Edits to an antibody Fv directed at a Paenibacillaceae post-transcriptional regulator

A loop methionine, with a threonine, a tyrosine and a histidine close by, marked the site examined on the target, a post-transcriptional regulator from Paenibacillaceae. The binder was an antibody Fv. The structures and binding effects described here, however plausible, were all computed rather than measured.

Target sequence: MKTIGQMMTELTDEQIEAAFHENEEWRKTGVLQEGILRSTYDRFCEINGGVTYMIHLITEPLLYEMVKRYRARLLK

Starting Fv: VH: EVQLVQSGAEVKKPGSSVKVSCKASGYTFTKYLIHWVRQAPGQGLEWIGYIDPKRNYTKYAQKFQGRVTLTSDKSTSTAYMELSSLRSEDTAVYYCARDTNYSGFFDVWGQGTTVTVSS VL: DIQMTQSPSSLSASVGDRVTITCRASEHIETYLSWYQQKPGKVPKLLIYNADKLKEGVPSRFSGSGSGTDFTLTISSLQPEDVATYYCQHYFTFVLTFGQGTRLEIK

Co-folded model of the target and the binder:
Amino acid sequence: MKTIGQMMTELTDEQIEAAFHENEEWRKTGVLQEGILRSTYDRFCEINGGVTYMIHLITEPLLYEMVKRYRARLLK
Amino acid sequence: EVQLVQSGAEVKKPGSSVKVSCKASGYTFTKYLIHWVRQAPGQGLEWIGYIDPKRNYTKYAQKFQGRVTLTSDKSTSTAYMELSSLRSEDTAVYYCARDTNYSGFFDVWGQGTTVTVSS
Amino acid sequence: DIQMTQSPSSLSASVGDRVTITCRASEHIETYLSWYQQKPGKVPKLLIYNADKLKEGVPSRFSGSGSGTDFTLTISSLQPEDVATYYCQHYFTFVLTFGQGTRLEIK
């Protein structure tokens, strides 16, 4: 079983940036538009047997992956 | 325009079942959860459960587990709630509501369906 | 299941008053809380989501705050059309629950 966090590691930096902006727009308007974040959520549900999860459960893994990548840049 | 239109009022006897429909329009039916919420006369809102029309996955409040069945028909963009073994305390207005992008809060509500259970 | 407890259960206030309604969760729910307004004879209407985000079209006199277990809905200057019952609802887990409601009336 693949976690959302593992799926986030598969995204490019550009895709992570797009997902962040999608999440920020969602926080502002309450509407998550089509994009990286939504497609990642849908793929997670499909891989894990179609179990439905609230979309907000994807936000923490996204932010954690961003922090990991940013921290890696700082330690160089 | 996003709409949820529910079936008409029902009068039922104790021990019977009721099936309420909720027809969605103005959006892609399979991209949003449909929740069901009821309100007994003079009382507050009570969450019953939801269905994911894309995956046919359902979740029910513990109180209704075993008595409620949520279904959907993708071809007609319609969600259904069936409540069995009706009792007088099931008398309520039953609402369907659209979840905003699997987020857990409801941006569009149906007009409500009054179900009256009496002998 | 997470229980939501509102206080007060009912409230009377005058036009122009600042009104505060509270909602307490039985477990830590971060900011995954919404507020609904239900006017007499009407269907519920979303006011606030994510604890403090105002839904588009909702008057700016409404605001929300809180995180964790304690949340508030504030009406900065009560208007006659704000007569309604107000409900909080959490969505921290897949099992959702509403508060019991707070009925607001004008004196």

Residues were numbered sequentially along each chain, with binder residues labelled VH or VL. Each step was made on, and compared with, the best design so far, called the working design.

Step 1 combined VH K31D and VH R55S. VH K31, in CDR-H1, had formed a salt bridge with target E34 and a backbone hydrogen bond to target R38. VH R55, in CDR-H2, had paired with target D42 and lain against target C45 and G50. The change was predicted to hurt binding and was dropped. No reliable pose emerged. Removing two positive partners of acidic residues probably contributed, although the edits were not separated.

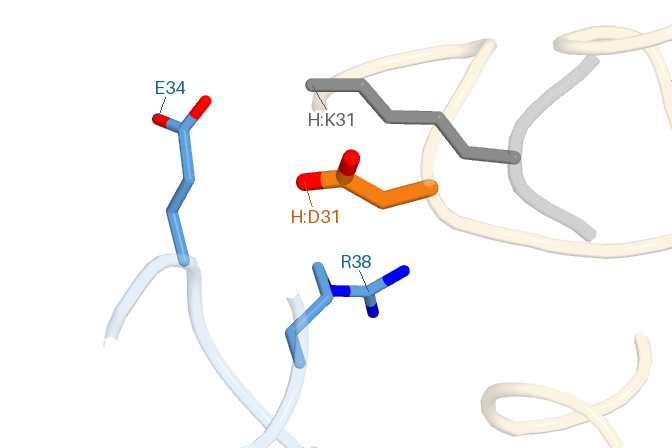
VH K31D, with the old side chain in gray, the new one in orange and target E34 and R38 in blue. In every panel, a dashed line is a polar contact in that particular model; the text goes by what most predictions agree on, which may be fewer bonds.

Step 2 made VH T100L and VH G104Y in CDR-H3. The threonine had grazed target G30 and V31, and the glycine target M54. The modelled interface was likely poorer than that of the working design, which was retained. The variant could not be placed with confidence, perhaps because one or both larger side chains lacked room.

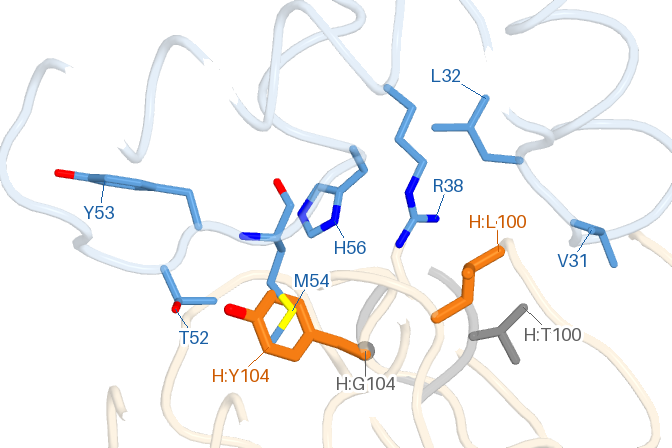
VH T100L and VH G104Y laid onto the earlier design's pose, near target V31, L32, R38 and M54.

Step 3 paired VH D99L with VL Y91N. The aspartate had only brushed target M54, while the tyrosine's backbone had hydrogen-bonded to target H56. The pair was predicted to disfavor complex formation and was discarded. Without a dependable pose, the loss could not be traced to either edit.

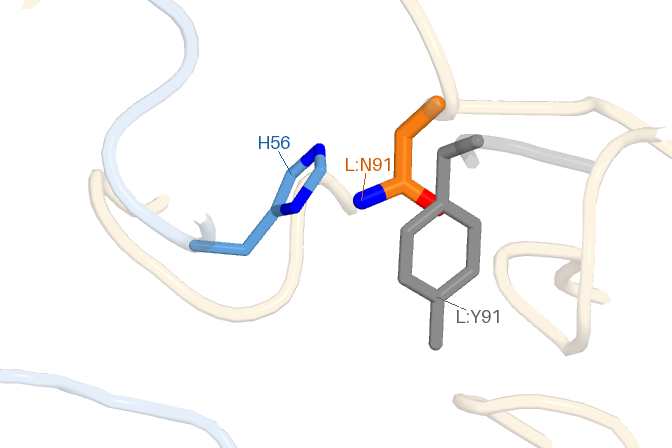
VL Y91N beside target H56.

Step 4 was VH Y57K, replacing a CDR-H2 ring that had rested on target V51 and T52. With this edit, the modelled binder appeared to bind less tightly, so tyrosine stayed. The new contacts were uncertain, but a flexible, charged lysine plausibly covered these small, uncharged residues less well than a flat ring.

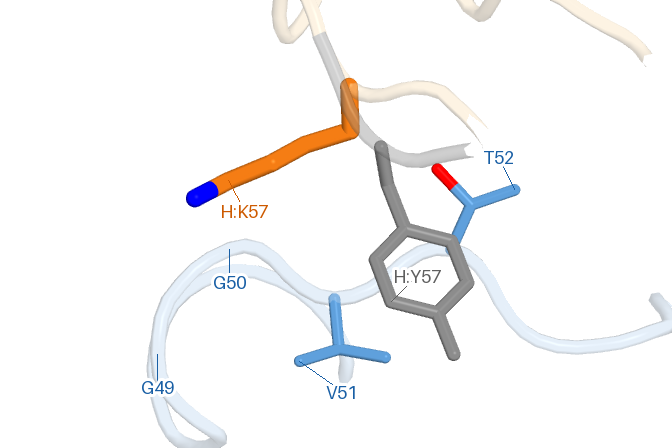
VH Y57K beside target G49, G50, V51 and T52.

Step 5 introduced VH F106L at a CDR-H3 position with no persistent target contact. After this edit, the predicted affinity was higher, and leucine entered the working design. It also made no lasting contact. Elsewhere, VH Y50 exchanged packing on target M54 for a hydrogen bond to the backbone of target T52, and VH K54 lost its salt bridge to target D42. The benefit may have been indirect, as these contacts did not clearly explain it.

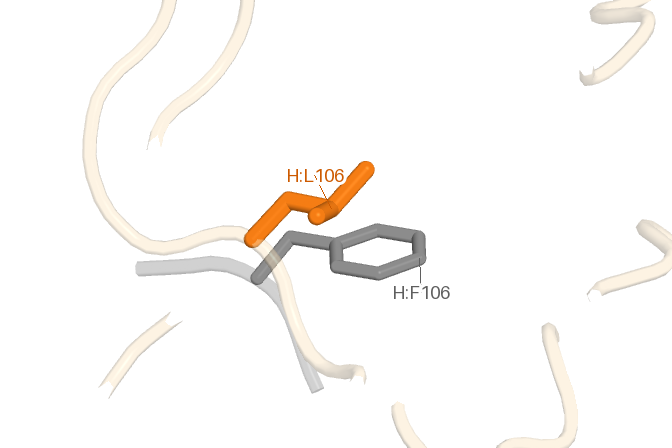
VH F106L, with no target residue near enough to be drawn.

Step 6 made VH R55Y, replacing the arginine that bridged to target D42 and touched target C45 and G50. Computationally, this binder compared very unfavorably with the working design and was rejected. Its placement was unresolved. Tyrosine, like the serine of step 1, could not supply a salt bridge, which suggested that this position needed positive charge more than bulk.

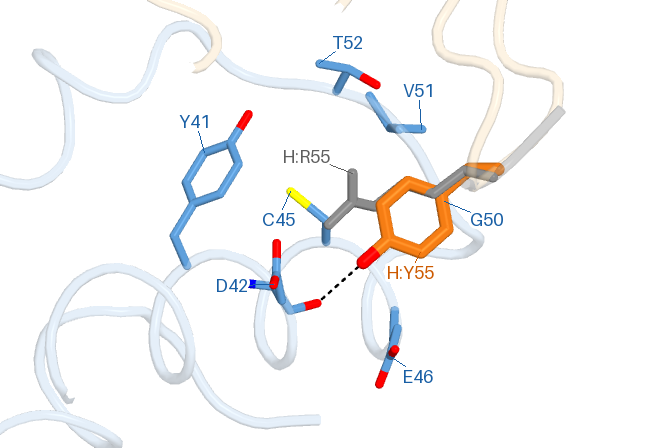
VH R55Y among target Y41, D42, C45, E46 and G50.

Step 7 combined VH N101G with VL F94Y. The asparagine had hydrogen-bonded to the backbone of target G30 and L32 and packed against target V31 and L32. The phenylalanine, in CDR-L3, had covered target T52, Y53 and M54. The change was predicted to help binding, and both edits were carried forward. Glycine only skimmed target W26, G30, L32 and I55, while tyrosine stayed on target Y53 and M54. VH Y102 now reached target L32, VL Y91 met target M54, and the VL F92 backbone bonded to target H56, though VH Y50 lost its new hydrogen bond. A smaller, more flexible residue may have let neighboring groups settle against the target.

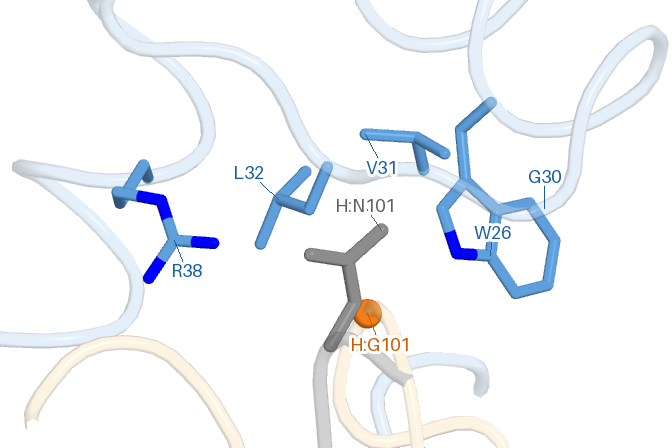
VH N101G beside target W26, G30, V31, L32 and R38.

Step 8 made VH G101N, returning the lightly contacting glycine to asparagine while keeping VL Y94. The computed interface was likely worse than that of the working design, so glycine remained. Asparagine regained its hydrogen bonds and packing, but VH Y102 lost contact with target L32. This reversal isolated a benefit of glycine. Those hydrogen bonds perhaps did not repay the cost of burying a polar group or constraining the loop.

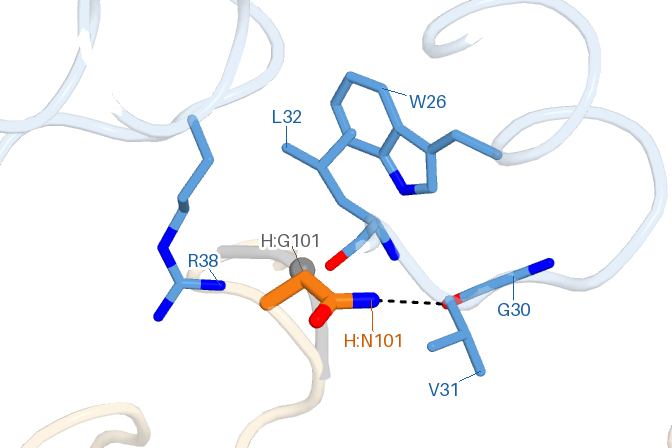
VH G101N beside target W26, G30, V31, L32 and R38.

Step 9 joined VH D52N to VH G101A. The aspartate, in CDR-H2, had hydrogen-bonded to and packed against target T52, and the glycine had skimmed target W26, G30, L32 and I55. The pair was predicted to strongly disfavor complex formation and was set aside. No trustworthy pose was obtained. A weaker hydrogen-bond acceptor, an added methyl group in the loop, or both could have been responsible.

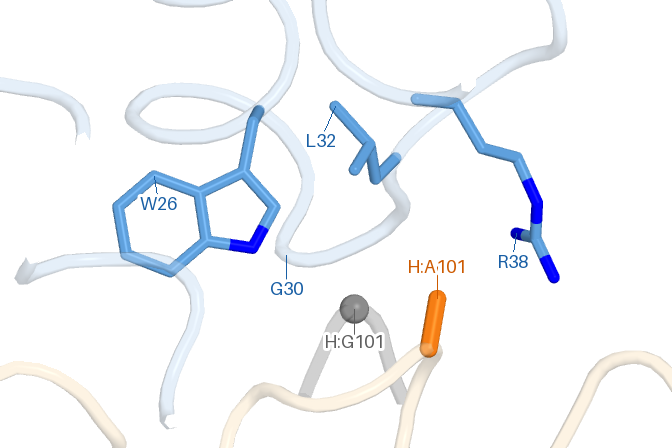
VH G101A near target W26, G30, L32 and R38.

Step 10 changed that same partner of target T52 alone, through VH D52T. With threonine, the binder appeared in the prediction to bind far less tightly, and aspartate was kept. Although the variant's contacts could not be assigned, this result and step 9 were both consistent with a need for a carboxylate facing the target threonine.

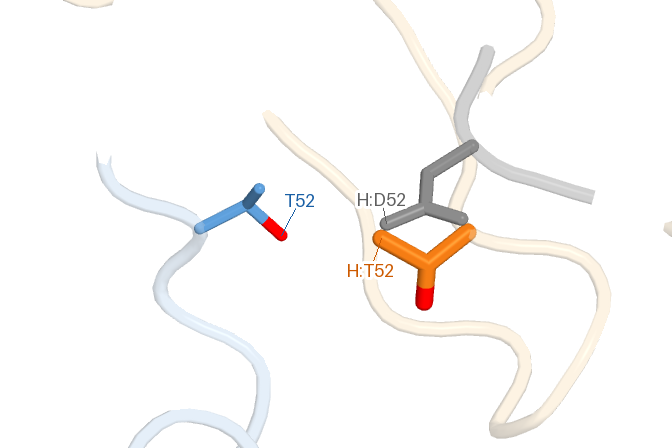
VH D52T beside target T52.

Step 11 was VH Y102M. This CDR-H3 tyrosine had packed against target L32, Y41 and I55, hydrogen-bonded to target R38, and shared a main-chain hydrogen bond with target I55. After the edit, the expected affinity was lower, and it was not adopted. Methionine preserved the packing and main-chain bond but not the bond to target R38. New hydrogen bonds formed elsewhere to the backbone of target G30 and L32, while VL Y91 and VL F92 lost contacts. The site seemed to prefer a rigid ring with a polar tip.

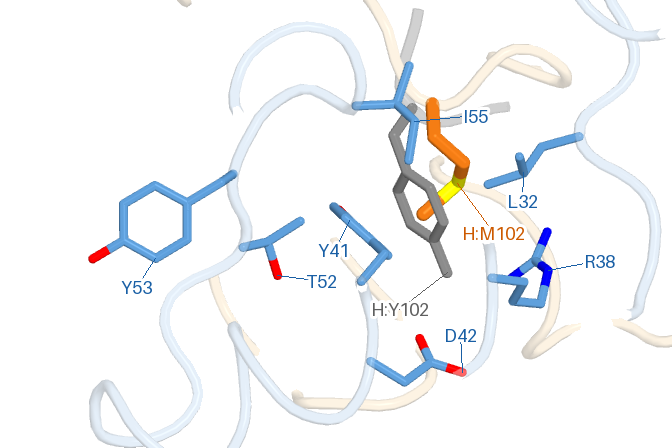
VH Y102M among target L32, R38, Y41 and I55.

Step 12 introduced VH Y32H in CDR-H1, where tyrosine had made only glancing contact with target V31. Computationally, this binder bound more favorably than the working design and replaced it. Histidine had no stable target contact. However, VL Y94 gained a hydrogen bond to the backbone of target I55, and VH Y102 packed against target R38 while giving up target L32 and its main-chain bond. VH L33 left target T52, and VH R55 approached the similarly charged target R38. These mixed shifts offered no clear explanation.

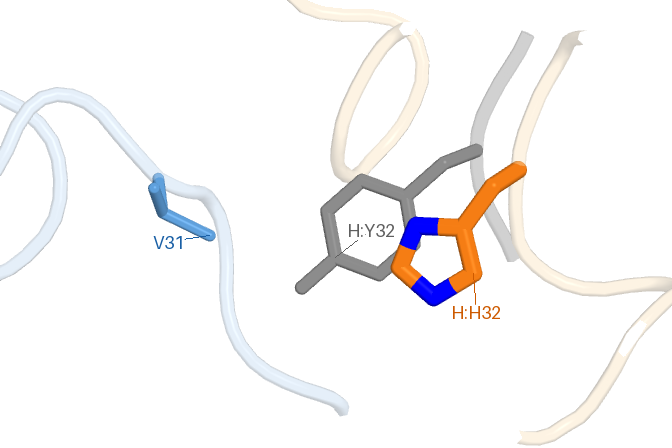
VH Y32H near target V31.

Step 13 made VH T100S, removing a methyl group from a threonine that now lay against target V31. The change was predicted to hurt binding and was dropped. Serine hydrogen-bonded to the backbone of target G30 instead, and VH S103 and VL Y49 also gained hydrogen bonds. The small nonpolar contact with valine was apparently worth more than these polar additions.

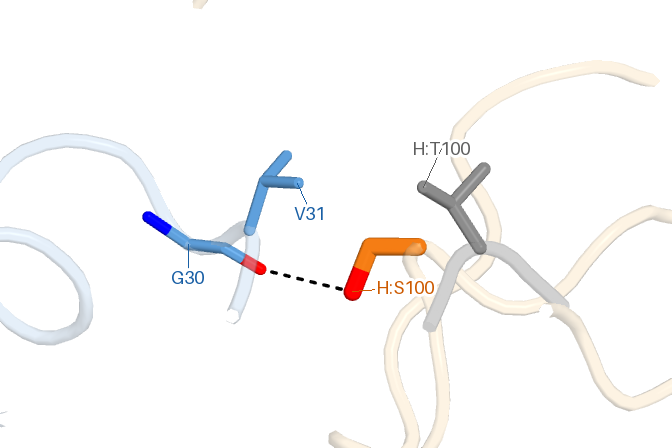
VH T100S beside target G30 and V31.

Step 14 combined VH T100S with VL K53S. The threonine had rested on target V31, and the CDR-L2 lysine had just reached target R27 and K28. The modelled interface was likely far worse than that of the working design, and neither edit was kept. VH S100 again bonded to target G30, and VL S53 grazed target R27. VL Y49 lost its packing on target T29, and VL Y94 its bond to target I55. Comparison with step 13 suggested that removing the lysine added to the cost despite its positive neighbors, possibly by unsettling VL.

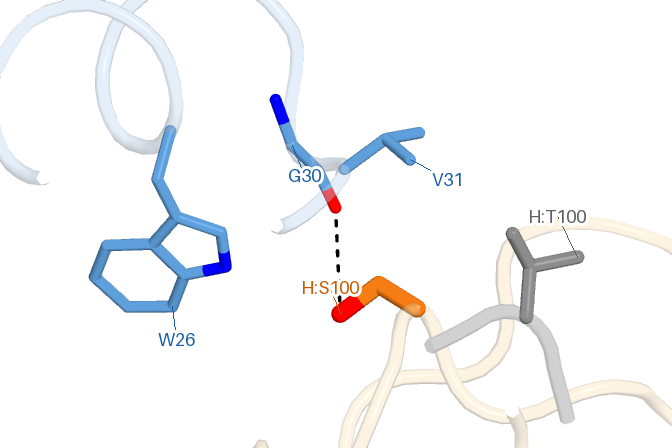
VH T100S near target W26, G30 and V31.

Step 15 made VL F92Y and VL T93D in CDR-L3, where both original residues had marginal contact with target M54. The pair was computed to greatly disfavor complex formation and was discarded. The backbones of VL Y91 and VL Y92 bonded to target H56, VL D93 still brushed target M54, and VL Y94 lost its bond to target I55. A charge beside the nonpolar methionine may have been costly, but neither edit was tested alone.

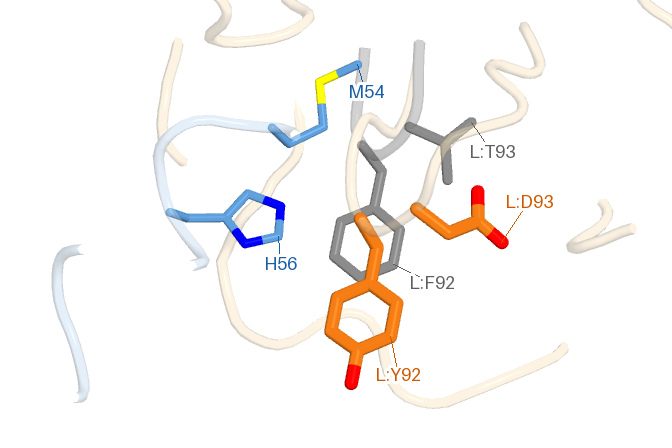
VL F92Y and VL T93D beside target M54 and H56.

Step 16 was VL Y49F. This framework tyrosine had lain over target T29 and G30 and hydrogen-bonded to the backbone of the former. With phenylalanine, the modelled binder appeared to bind less tightly, so tyrosine stayed. The new ring covered target K28, T29 and G30 without the hydrogen bond, and VH T100 lost its packing on target V31. The hydroxyl had probably helped hold this target loop in position.

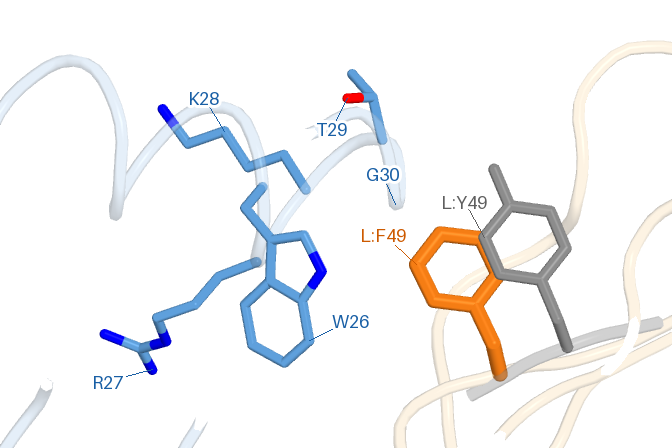
VL Y49F beside target K28, T29 and G30.

The best design overall came from step 12 and carried VH Y32H, VH N101G, VH F106L and VL F94Y. It was predicted to bind far better than the starting Fv, with moderate confidence in the modelled interface.

Final Fv: VH: EVQLVQSGAEVKKPGSSVKVSCKASGYTFTKHLIHWVRQAPGQGLEWIGYIDPKRNYTKYAQKFQGRVTLTSDKSTSTAYMELSSLRSEDTAVYYCARDTGYSGFLDVWGQGTTVTVSS VL: DIQMTQSPSSLSASVGDRVTITCRASEHIETYLSWYQQKPGKVPKLLIYNADKLKEGVPSRFSGSGSGTDFTLTISSLQPEDVATYYCQHYFTYVLTFGQGTRLEIK

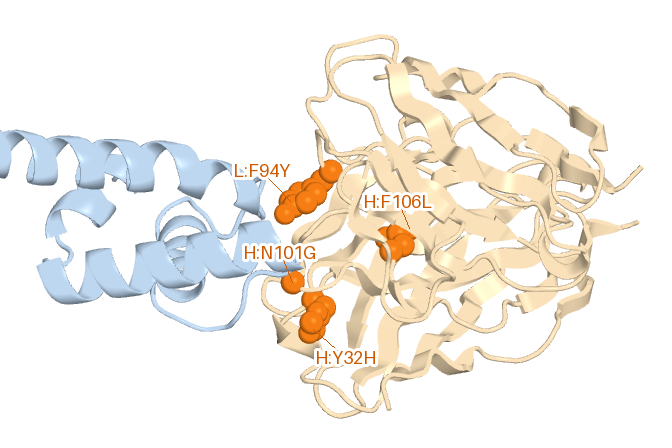
The final complex, with the target in pale blue, the binder in pale orange and side chains that differ from the start as orange spheres.

Taken together, the predictions favored a CDR-H2 with aspartate at VH 52 for target T52, arginine at VH 55 for target D42, and an aromatic ring at VH 57 over target V51 and T52. In CDR-H3 they favored threonine at VH 100 against target V31, glycine at VH 101, and tyrosine at VH 102 against target R38, Y41 and I55. Tyrosine was also preferred at VL 49, where it bonded to the backbone of target T29. VL Y94 covered target T52 to M54 and VH K31 paired with target E34, although neither position was tested alone. Histidine at VH 32 and leucine at VH 106 were favored without lasting target contacts. The predictions argued against removing the charges at VH 52, VH 55 and probably VL 53, enlarging VH 100 and VH 104 together, combining VL F92Y with VL T93D, and trading close packing for additional hydrogen bonds.